# Editing a minibinder against a Tropheryma whipplei single-stranded DNA-binding protein

The target is single-stranded DNA-binding protein 2 from Tropheryma whipplei. The site lies mostly on β-strands, where exposed aromatic side chains sit among arginines and small polar residues.

Target sequence: MRGKRMNHITVSGLVATEPRSFLTAEGVHITSFRLAAQDRHFSRNANSWVSGDTNWFTVTGFRALGSNAAESISKGDRVIVYGRLRLRTWGDNKMAVEIEAESFGHDLRWGTSVFSKRFYQLPEASDNLRTKYDVDEAETPEIHAKAA

Starting binder sequence: EEELLSDEDVEKIISAMREALKRGDRDAFISLFALIIAGGPDWFSDEDSYEVFRLMREFEAQQ

In silico complex, binder last:
Amino acid sequence: MRGKRMNHITVSGLVATEPRSFLTAEGVHITSFRLAAQDRHFSRNANSWVSGDTNWFTVTGFRALGSNAAESISKGDRVIVYGRLRLRTWGDNKMAVEIEAESFGHDLRWGTSVFSKRFYQLPEASDNLRTKYDVDEAETPEIHAKAA
Amino acid sequence: EEELLSDEDVEKIISAMREALKRGDRDAFISLFALIIAGGPDWFSDEDSYEVFRLMREFEAQQ
């Protein structure tokens, strides 16, 4: 039984690397870039607004979002990202902090953008590389899983 | 200034991708792939880039 809630966040920040795109053999676009998010706060000691620590995220967009991001987002752009937060340890206990984006766009507090409307159709079931046929998800109330 | 993956980090991520592929952890594999392609390909050695994409093709073959 899957009772866990999905953690979603909204983060604004600077696109710190040039977005890179990959097209899988099944036709799934994957676009990723690093996002540097830095809050400002008022410091009583400095009697001025100062930047806080930088939080680093890997932002990934899939399919149409990924394809549109590759054409729209460049290193140096300021963006707002909404999506699912994922945390993963790797190597010697290093932490990957990832946002699997559901949507993002330019942060117009810092500039302007040009929008070009696009029409397309999205096949739903065949484009999720992470959950295509997760065996743990197959803990169906029944017992016998289908042939793989 | 962006935080860049070191050569050592790239090698460790590739190793972790192999381990994820071996144990069938699809979620871990995709997260690691996203991390390494986000770090920028211009500082990859040709050997590292070949290995990353070879692993992705192997992952796809297991679908």
């Amino acid at each position: 039984m899957r009772g866990k809630r999905m953690n979603h966040i909204t983060v604004s920040g600077l696109v710190a690397t040039e977005p890179r795109s990959f097209l899988t053999a099944e036709g799934v676009h994957i676009t990723s870039f690093r996002l540097a998010a830095q809050d400002r706060h008022f410091s009583r000691n400095a009697n001025s607004w100062v930047s806080g620590d930088t939080n680093w995220f890997t932002v990934t967009g899939f399919r149409a979002l990924g394809s549109n991001a590759a054409e729209s987002i460049s290193k140096g752009d300021r963006v707002i990202v909404y999506g699912r937060l994922r945390l993963r340890t790797w190597g010697d206990n290093k932490m990957a902090v990832e946002i699997e984006a559901e949507s993002f766009g330019h942060d117009l507090r810092w500039g302007t953008s040009v929008f070009s409307k696009r029409f397309y159709q999205l096949p739903e079931a065949s484009d999720n590389l992470r959950t295509k046929y997760d065996v743990d998800e197959a803990e169906t109330p029944e017992i016998h899983a289908k042939a793989a | 200034e962006e935080e860049l993956l070191s050569d050592e980090d790239v090698e460790k991520i590739i190793s972790a991708m192999r381990e994820a592929l071996k144990r069938g952890d699809r979620d871990a594999f995709i997260s690691l792939f996203a991390l390494i392609i986000a770090g920028g390909p211009d500082w990859f050695s040709d050997e590292d880039s070949y290995e990353v994409f070879r692993l992705m093709r192997e992952f796809e073959a297991q679908q």

All structures and outcomes here are computational predictions, untested by experiment.

The binder has 63 residues and three helices. Helix 1 lies against target Trp90, helix 2 runs across the strands, and helix 3 covers target Phe22. Each candidate applies edits to the running best, initially the starting binder.

## E2G + A34R + F53Y + Q62R

Binder Glu2 rests on target Trp56, Ala34 on target Thr60 and Phe53 on target Phe22, while Gln62 has no lasting contact. Predicted binding is reduced. The binder shifts, and its Arg34 pairs with target Glu100 but approaches the like charge of target Arg86. Its Tyr53 also leaves target Phe22. Either change could contribute.

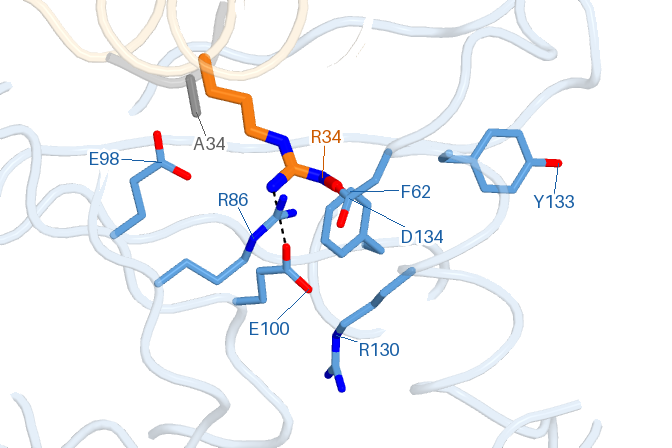
A34R with target Phe62, Arg86 and Glu100, showing the old side chain in gray, the new in orange and target residues in blue. Only one of the repeated predictions is pictured each time, with dashes for its possible hydrogen bonds; the text goes by what most predictions agree on, which may be fewer bonds.

## A28L + F53M

Ala28 in binder helix 2 touches target Arg88, and Phe53 in helix 3 meets target Phe22. Computed binding goes down sharply, and the binder cannot be placed reliably. Losing an aromatic pairing is a possible cause, though this candidate cannot separate the edits.

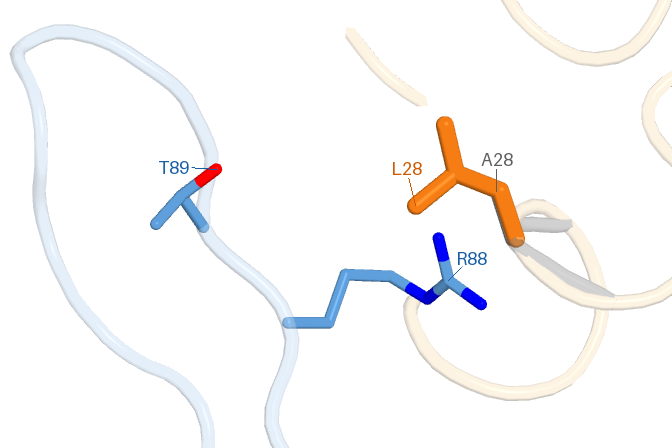
A28L laid onto the earlier pose, beside target Arg88 and Thr89.

## E2G + G40A + F44M

All three edits fall in binder loops, where Glu2 contacts target Trp56 and neither Gly40 nor Phe44 has a regular partner. Predicted binding is improved, making this the running best. The backbone of binder Gly2 hydrogen-bonds to target Arg34, and those of Ile37 and Ala40 to target Arg20. The loops may now present their backbones better to these arginines, but no single edit can be credited.

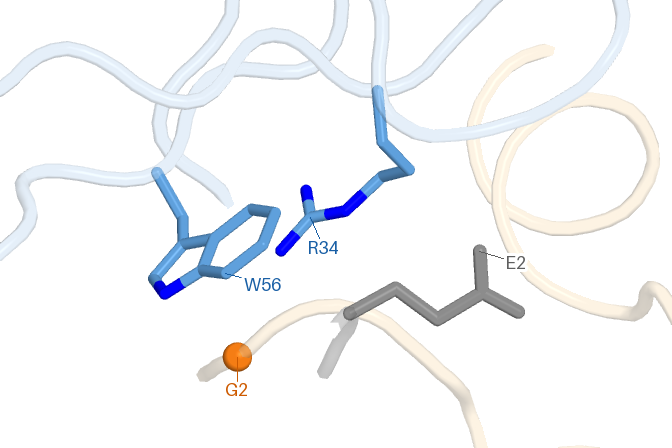
E2G with target Arg34 and Trp56, the old binder laid onto the new pose.

## E1W + A38I

Binder Glu1 only grazes target Arg34 and Met95. Ala38, in helix 2, nestles against target Ser32, Phe33 and Arg34, its backbone hydrogen-bonded to target Thr17. Predicted binding is greatly reduced. No dependable pose emerges, perhaps because branched isoleucine needs more room than the alanine site offers.

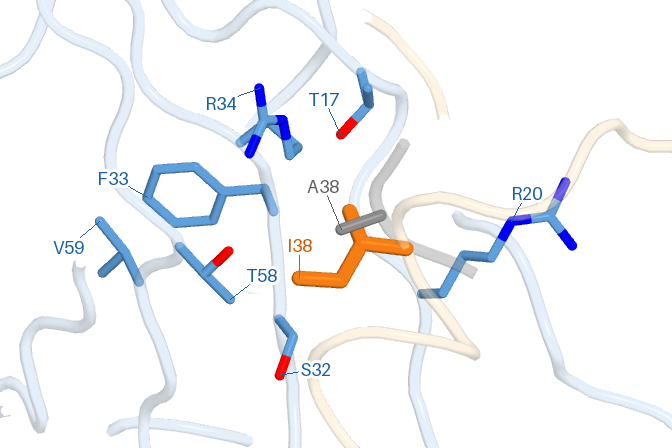
A38I among target Thr17, Ser32, Phe33 and Arg34.

## P41Q

Pro41, in the loop after binder helix 2, brushes target Arg20. Predicted binding is essentially unchanged, and the edit is not kept. Gln41 lies against that arginine, while binder Ile37 and Ala40 lose their backbone bonds to it, so gain and loss may cancel.

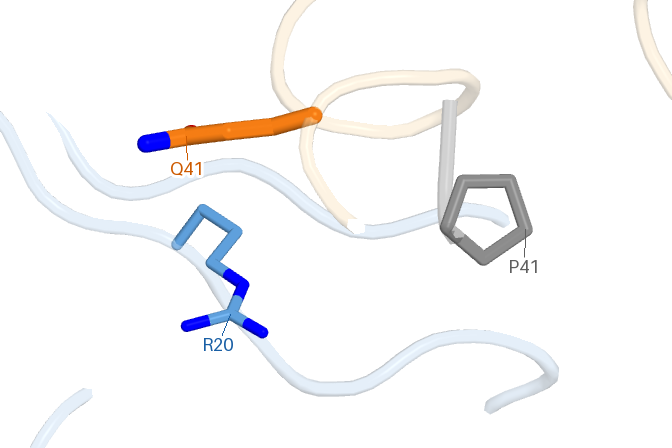
P41Q with target Arg20, the old binder laid onto the new pose.

## R26I + D27K + L35Q + I37Q

In binder helix 2, Arg26 has no stable partner, Asp27 forms salt bridges with target Arg86 and Arg88, Leu35 touches target Trp90 and Ala96, and Ile37 meets target Arg20 and Ser32. Computed binding falls steeply, leaving the placement uncertain. A charge reversal beside arginines and the loss of two hydrophobic side chains are both plausible causes.

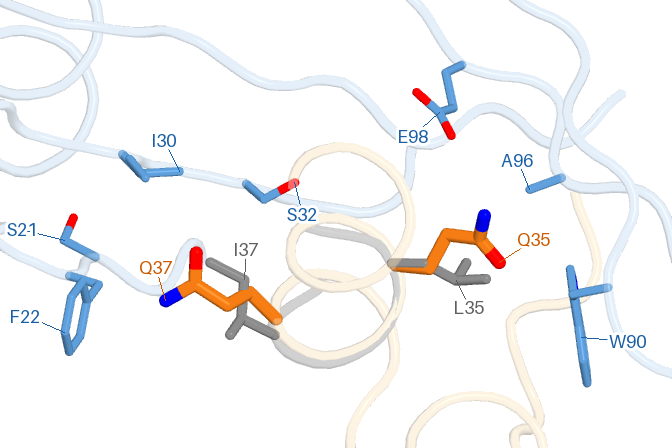
I37Q and L35Q laid onto the earlier pose, near target Ser32, Trp90 and Ala96.

## F33S

Binder Phe33, in helix 2, sits against target Phe22. With serine, predicted binding is much reduced, and no convincing complex forms. A small hydroxyl side chain probably cannot replace the nonpolar surface that covers the target's ring.

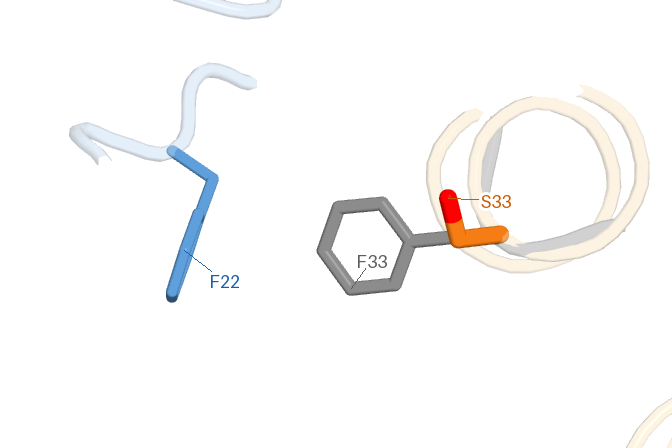
F33S laid onto the earlier pose, beside target Phe22.

## R26Y + A38N + Q63V

Binder Arg26 and Gln63 make no persistent contact, whereas Ala38 fits against target residues 32 to 34. Computed binding drops heavily. There is no reliable pose to inspect, but asparagine would bring bulk and polarity to a closely packed spot.

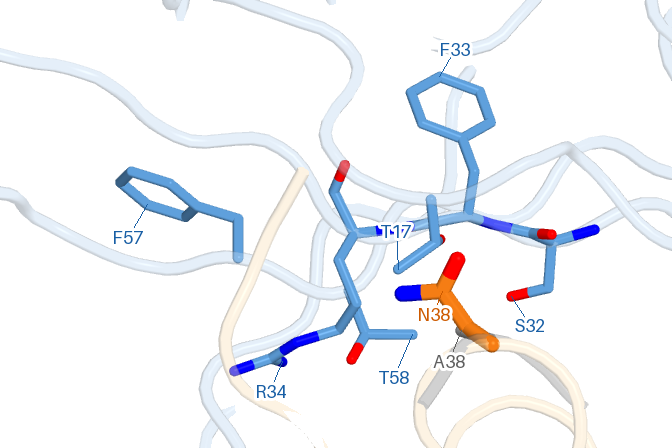
A38N laid onto the earlier pose, with target Thr17, Ser32, Phe33 and Arg34.

## A28D + S31R + F33I + A34L

Along binder helix 2, Ala28 skims target Arg88, Ser31 hydrogen-bonds to target Arg88 and Glu98, Phe33 meets target Phe22, and Ala34 meets target Thr60. Predicted binding is strongly reduced, with the pose unresolved. Larger residues at 31 and 34 may hold the helix off the strands, and losing the ring at 33 may add to the cost.

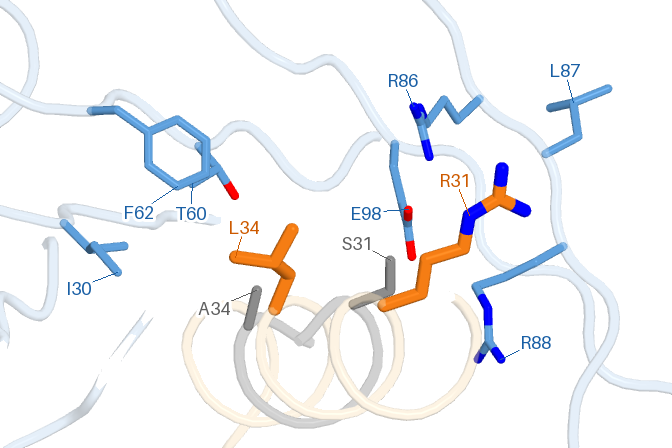
S31R and A34L near target Thr60, Arg88 and Glu98.

## E3P + I13A

Binder Glu3 touches target Ala16 and Trp56 and bonds through its backbone to target Arg34. Ile13, in helix 1, lies on target Trp90. Computed binding goes up, and both edits are carried forward. The new residues keep these contacts, while binder Lys12 eases off target Trp90. The contacts do not explain the gain, although proline may stiffen the N-terminal loop in a suitable shape.

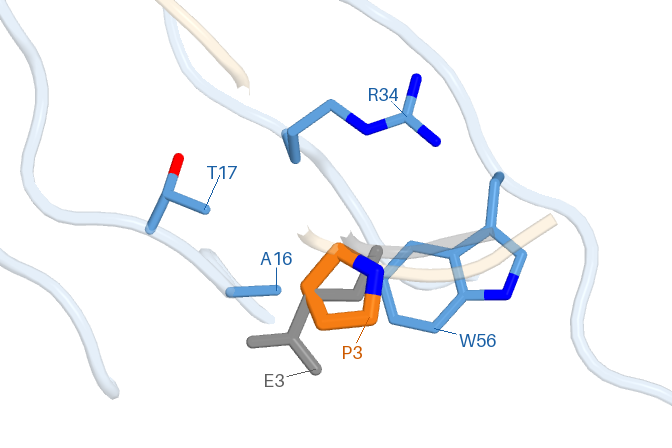
E3P with target Ala16, Arg34 and Trp56.

## A38K

The methyl group of binder Ala38 faces target Ser32, Phe33 and Arg34. Lysine greatly reduces predicted binding, and the binder finds no trustworthy position. As a lone edit, it suggests that this site cannot hold a long, charged side chain.

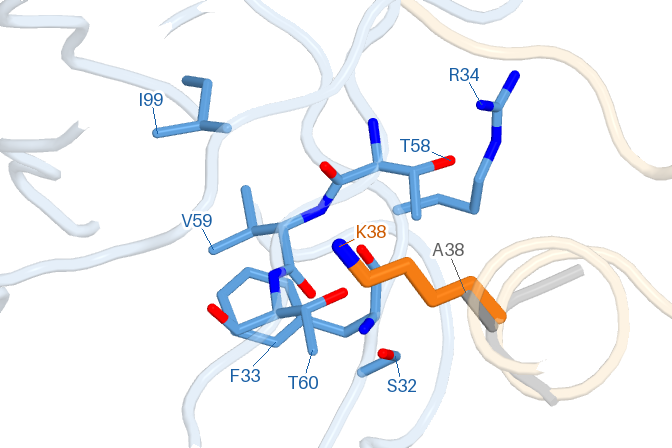
A38K laid onto the earlier pose, among target Ser32, Phe33, Arg34 and Thr58.

## A40E

Binder Ala40, just past helix 2, makes a backbone hydrogen bond to target Arg20. Computed binding goes down by a wide margin. Glu40 forms a salt bridge with that arginine instead, and binder Pro3 loses its backbone bond to target Arg34. The charge pair may disturb the seating of the loops, but the contacts hardly explain so large a loss.

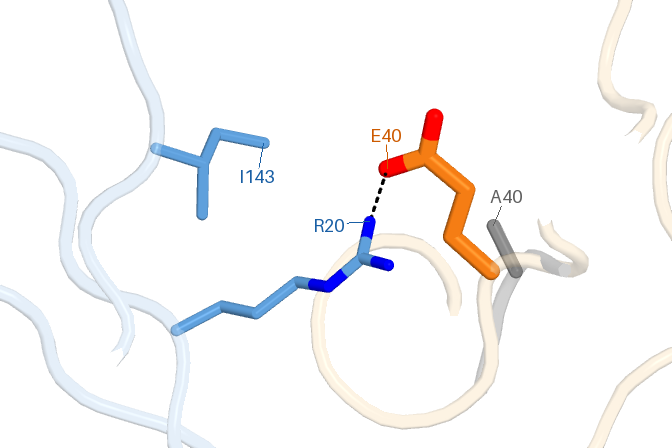
A40E with target Arg20 and Ile143, the old binder laid onto the new pose.

## G39A

Gly39 ends binder helix 2, in faint contact with target Arg20 and Arg34. Predicted binding is improved, and the edit joins the running best. Ala39 rests against target Arg34. Its methyl probably fills a small gap, and alanine also favors a helix more than glycine does.

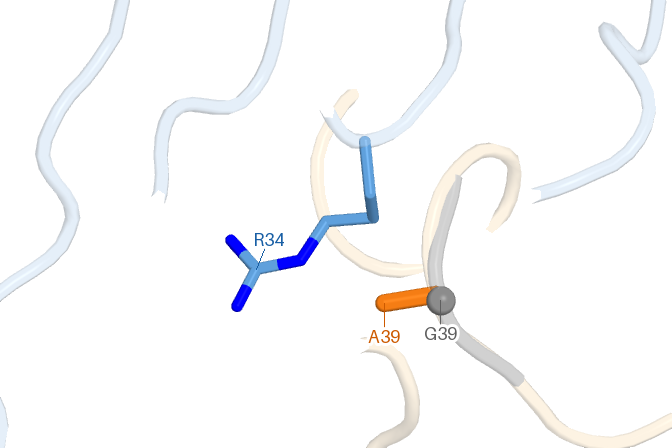
G39A beside target Arg34.

## R26M + F33M

In the running best, Arg26 leans on target Arg130 and Phe33 on target Phe22. Computed binding goes down. Binder Met26 has no lasting partner, and Met33 only grazes target Ile30. This fits a preference for a ring at 33, though either edit could matter.

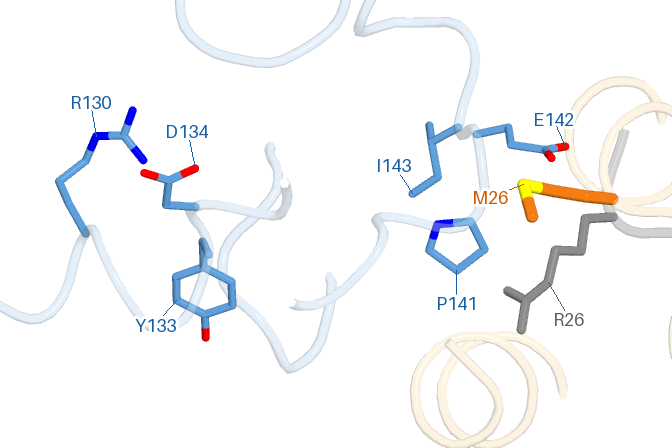
R26M near target Arg130, Tyr133 and Asp134.

## K12E + I30L + L32F + I37L

Binder Lys12 brushes target Trp90, and Leu32 lies against it. Binder Ile30 touches target Phe62, Leu129 and Arg130, and Ile37 touches target Ser32. Predicted binding is improved, and all four edits are kept.

Glu12 now rests on target Trp90 and pairs with target Lys94, while Phe32 contacts target Arg88 and Trp90. Leu37 spreads over target Arg20, Ser21, Ile30 and Ser32, with a backbone bond to Arg20. Binder Leu30 disengages, and binder Asp27 loses its salt bridge to target Arg88. Better charge matching and broader packing together probably outweigh these losses.

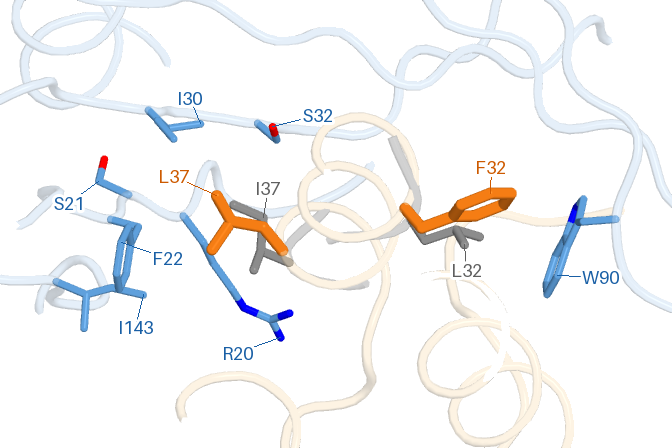
I37L and L32F with target Arg20, Ser21, Ile30, Ser32 and Trp90.

## P3T + A38V

Binder Pro3 sits on target Ala16 and Trp56, and Ala38 on target residues 32 to 34. Predicted binding is sharply reduced. Val38 keeps those neighbors but loses the backbone bond to target Thr17, and Thr3 loses the one to target Arg34. Binder Leu37 also leaves target Ile30 and Ser32, suggesting that even valine may prop the helix up.

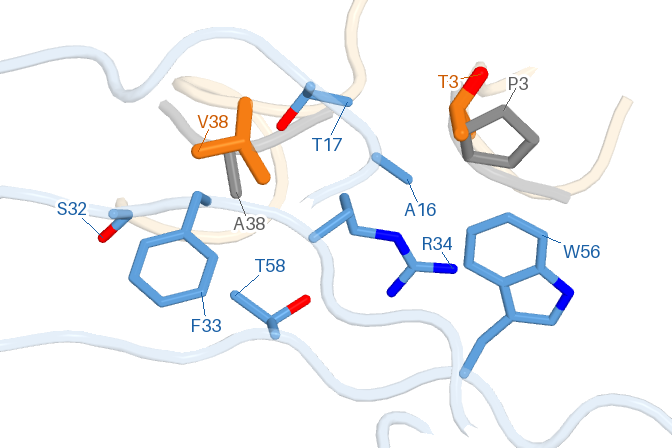
A38V and P3T with target Thr17, Ser32, Arg34 and Trp56.

## G2V

The backbone of binder Gly2 hydrogen-bonds to target Arg34. With valine, computed binding goes down. Val2 gains contact with target Ala16 and Trp56, but the binder's first three residues all lose their backbone bonds to the target. Glycine probably permits a loop shape that valine resists.

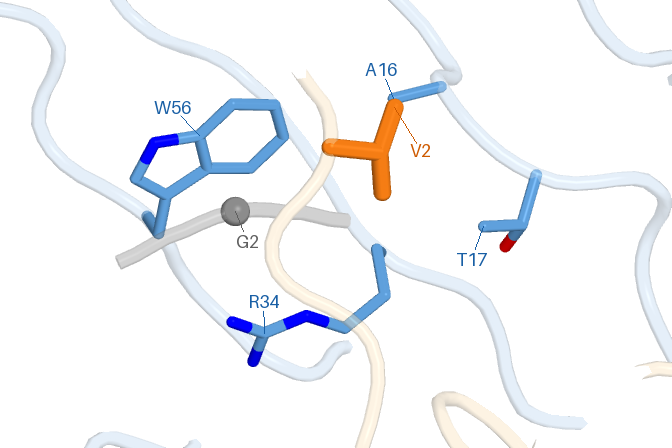
G2V with target Ala16, Arg34 and Trp56.

## A34I + A38Q

Binder Ala34 faces target Thr60, and Ala38, a turn along, faces target residues 32 to 34. The result is a large fall in computed binding. Gln38 hydrogen-bonds to target Thr17 and Ser32, but the binder moves: Ile34 lands on target Phe22, and Gly2 and Pro3 lose their bonds to target Arg34. The added bulk seems to displace the helix.

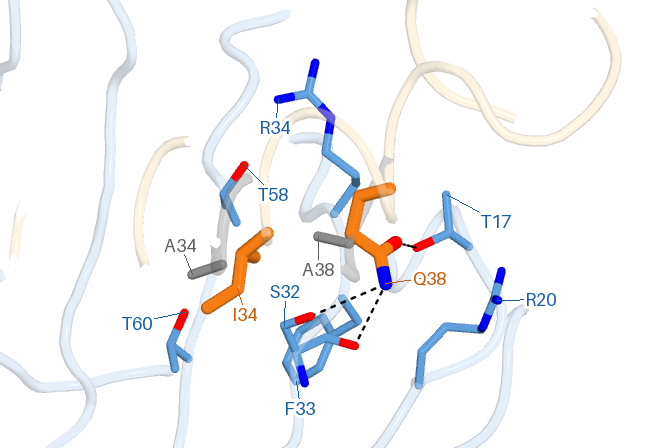
A38Q and A34I with target Thr17, Ser32, Arg34 and Thr60.

## A28L

Binder Ala28 lies against target Arg88. Predicted binding is about unchanged, so alanine stays. Leu28 holds the same contact, while binder Phe32 leaves that arginine and Glu1 loses its bond to target Trp56. This tolerance points to F53M as the likelier cause of the loss with A28L + F53M, although the surrounding sequence differs.

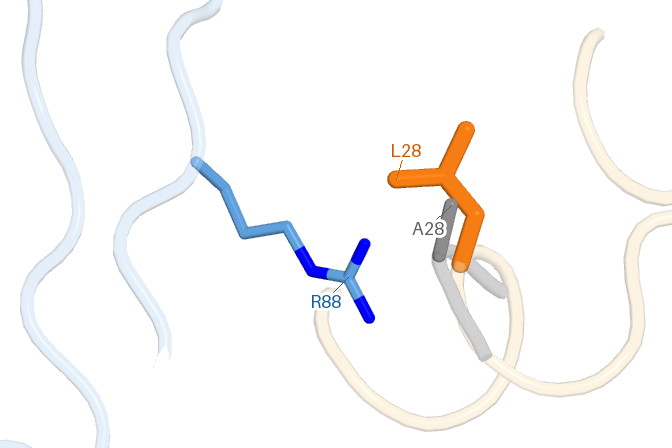
A28L beside target Arg88.

## The resulting design

The overall best carries E2G + E3P + K12E + I13A + I30L + L32F + I37L + G39A + G40A + F44M. Its predicted binding is greatly improved over the start, and its interface is modelled with confidence.

Final sequence: EGPLLSDEDVEEAISAMREALKRGDRDAFLSFFALILAAAPDWMSDEDSYEVFRLMREFEAQQ

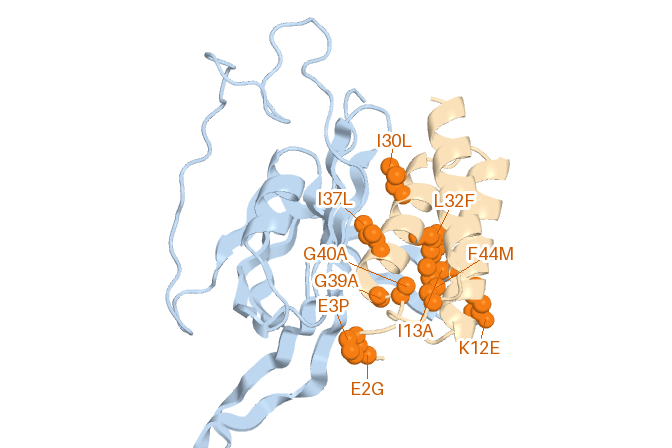
The final complex, with the target in pale blue, the binder in pale orange and side chains that differ from the start as orange spheres.

## What this target wants from a binder

The predictions favor a helix lying close against the strands, with alanine at binder positions 34, 38 and 39. The evidence is strongest at 38 and 39, where edits are tested alone. Around these, they favor binder Phe33 and Phe53 on target Phe22, hydrophobic Phe32 and Leu35 on target Trp90, and Leu37 over target Arg20 and Ser32.

The modelled polar contacts place acidic binder residues 9 and 12 by target Lys94, Asp27 by target Arg86, Asp42 by target Arg20, and small Ser31 between target Arg88 and Glu98. In the binder's loops, Gly2, Pro3 and Ala40 are favored, offering backbone hydrogen bonds to target Arg34 and Arg20.

The predictions argue against enlarging binder Ala38 or, less certainly, Ala34, and against replacing the phenylalanines facing target Phe22. They also disfavor valine at 2 and glutamate at 40, where new side-chain contacts come with lost backbone bonds and lower computed binding.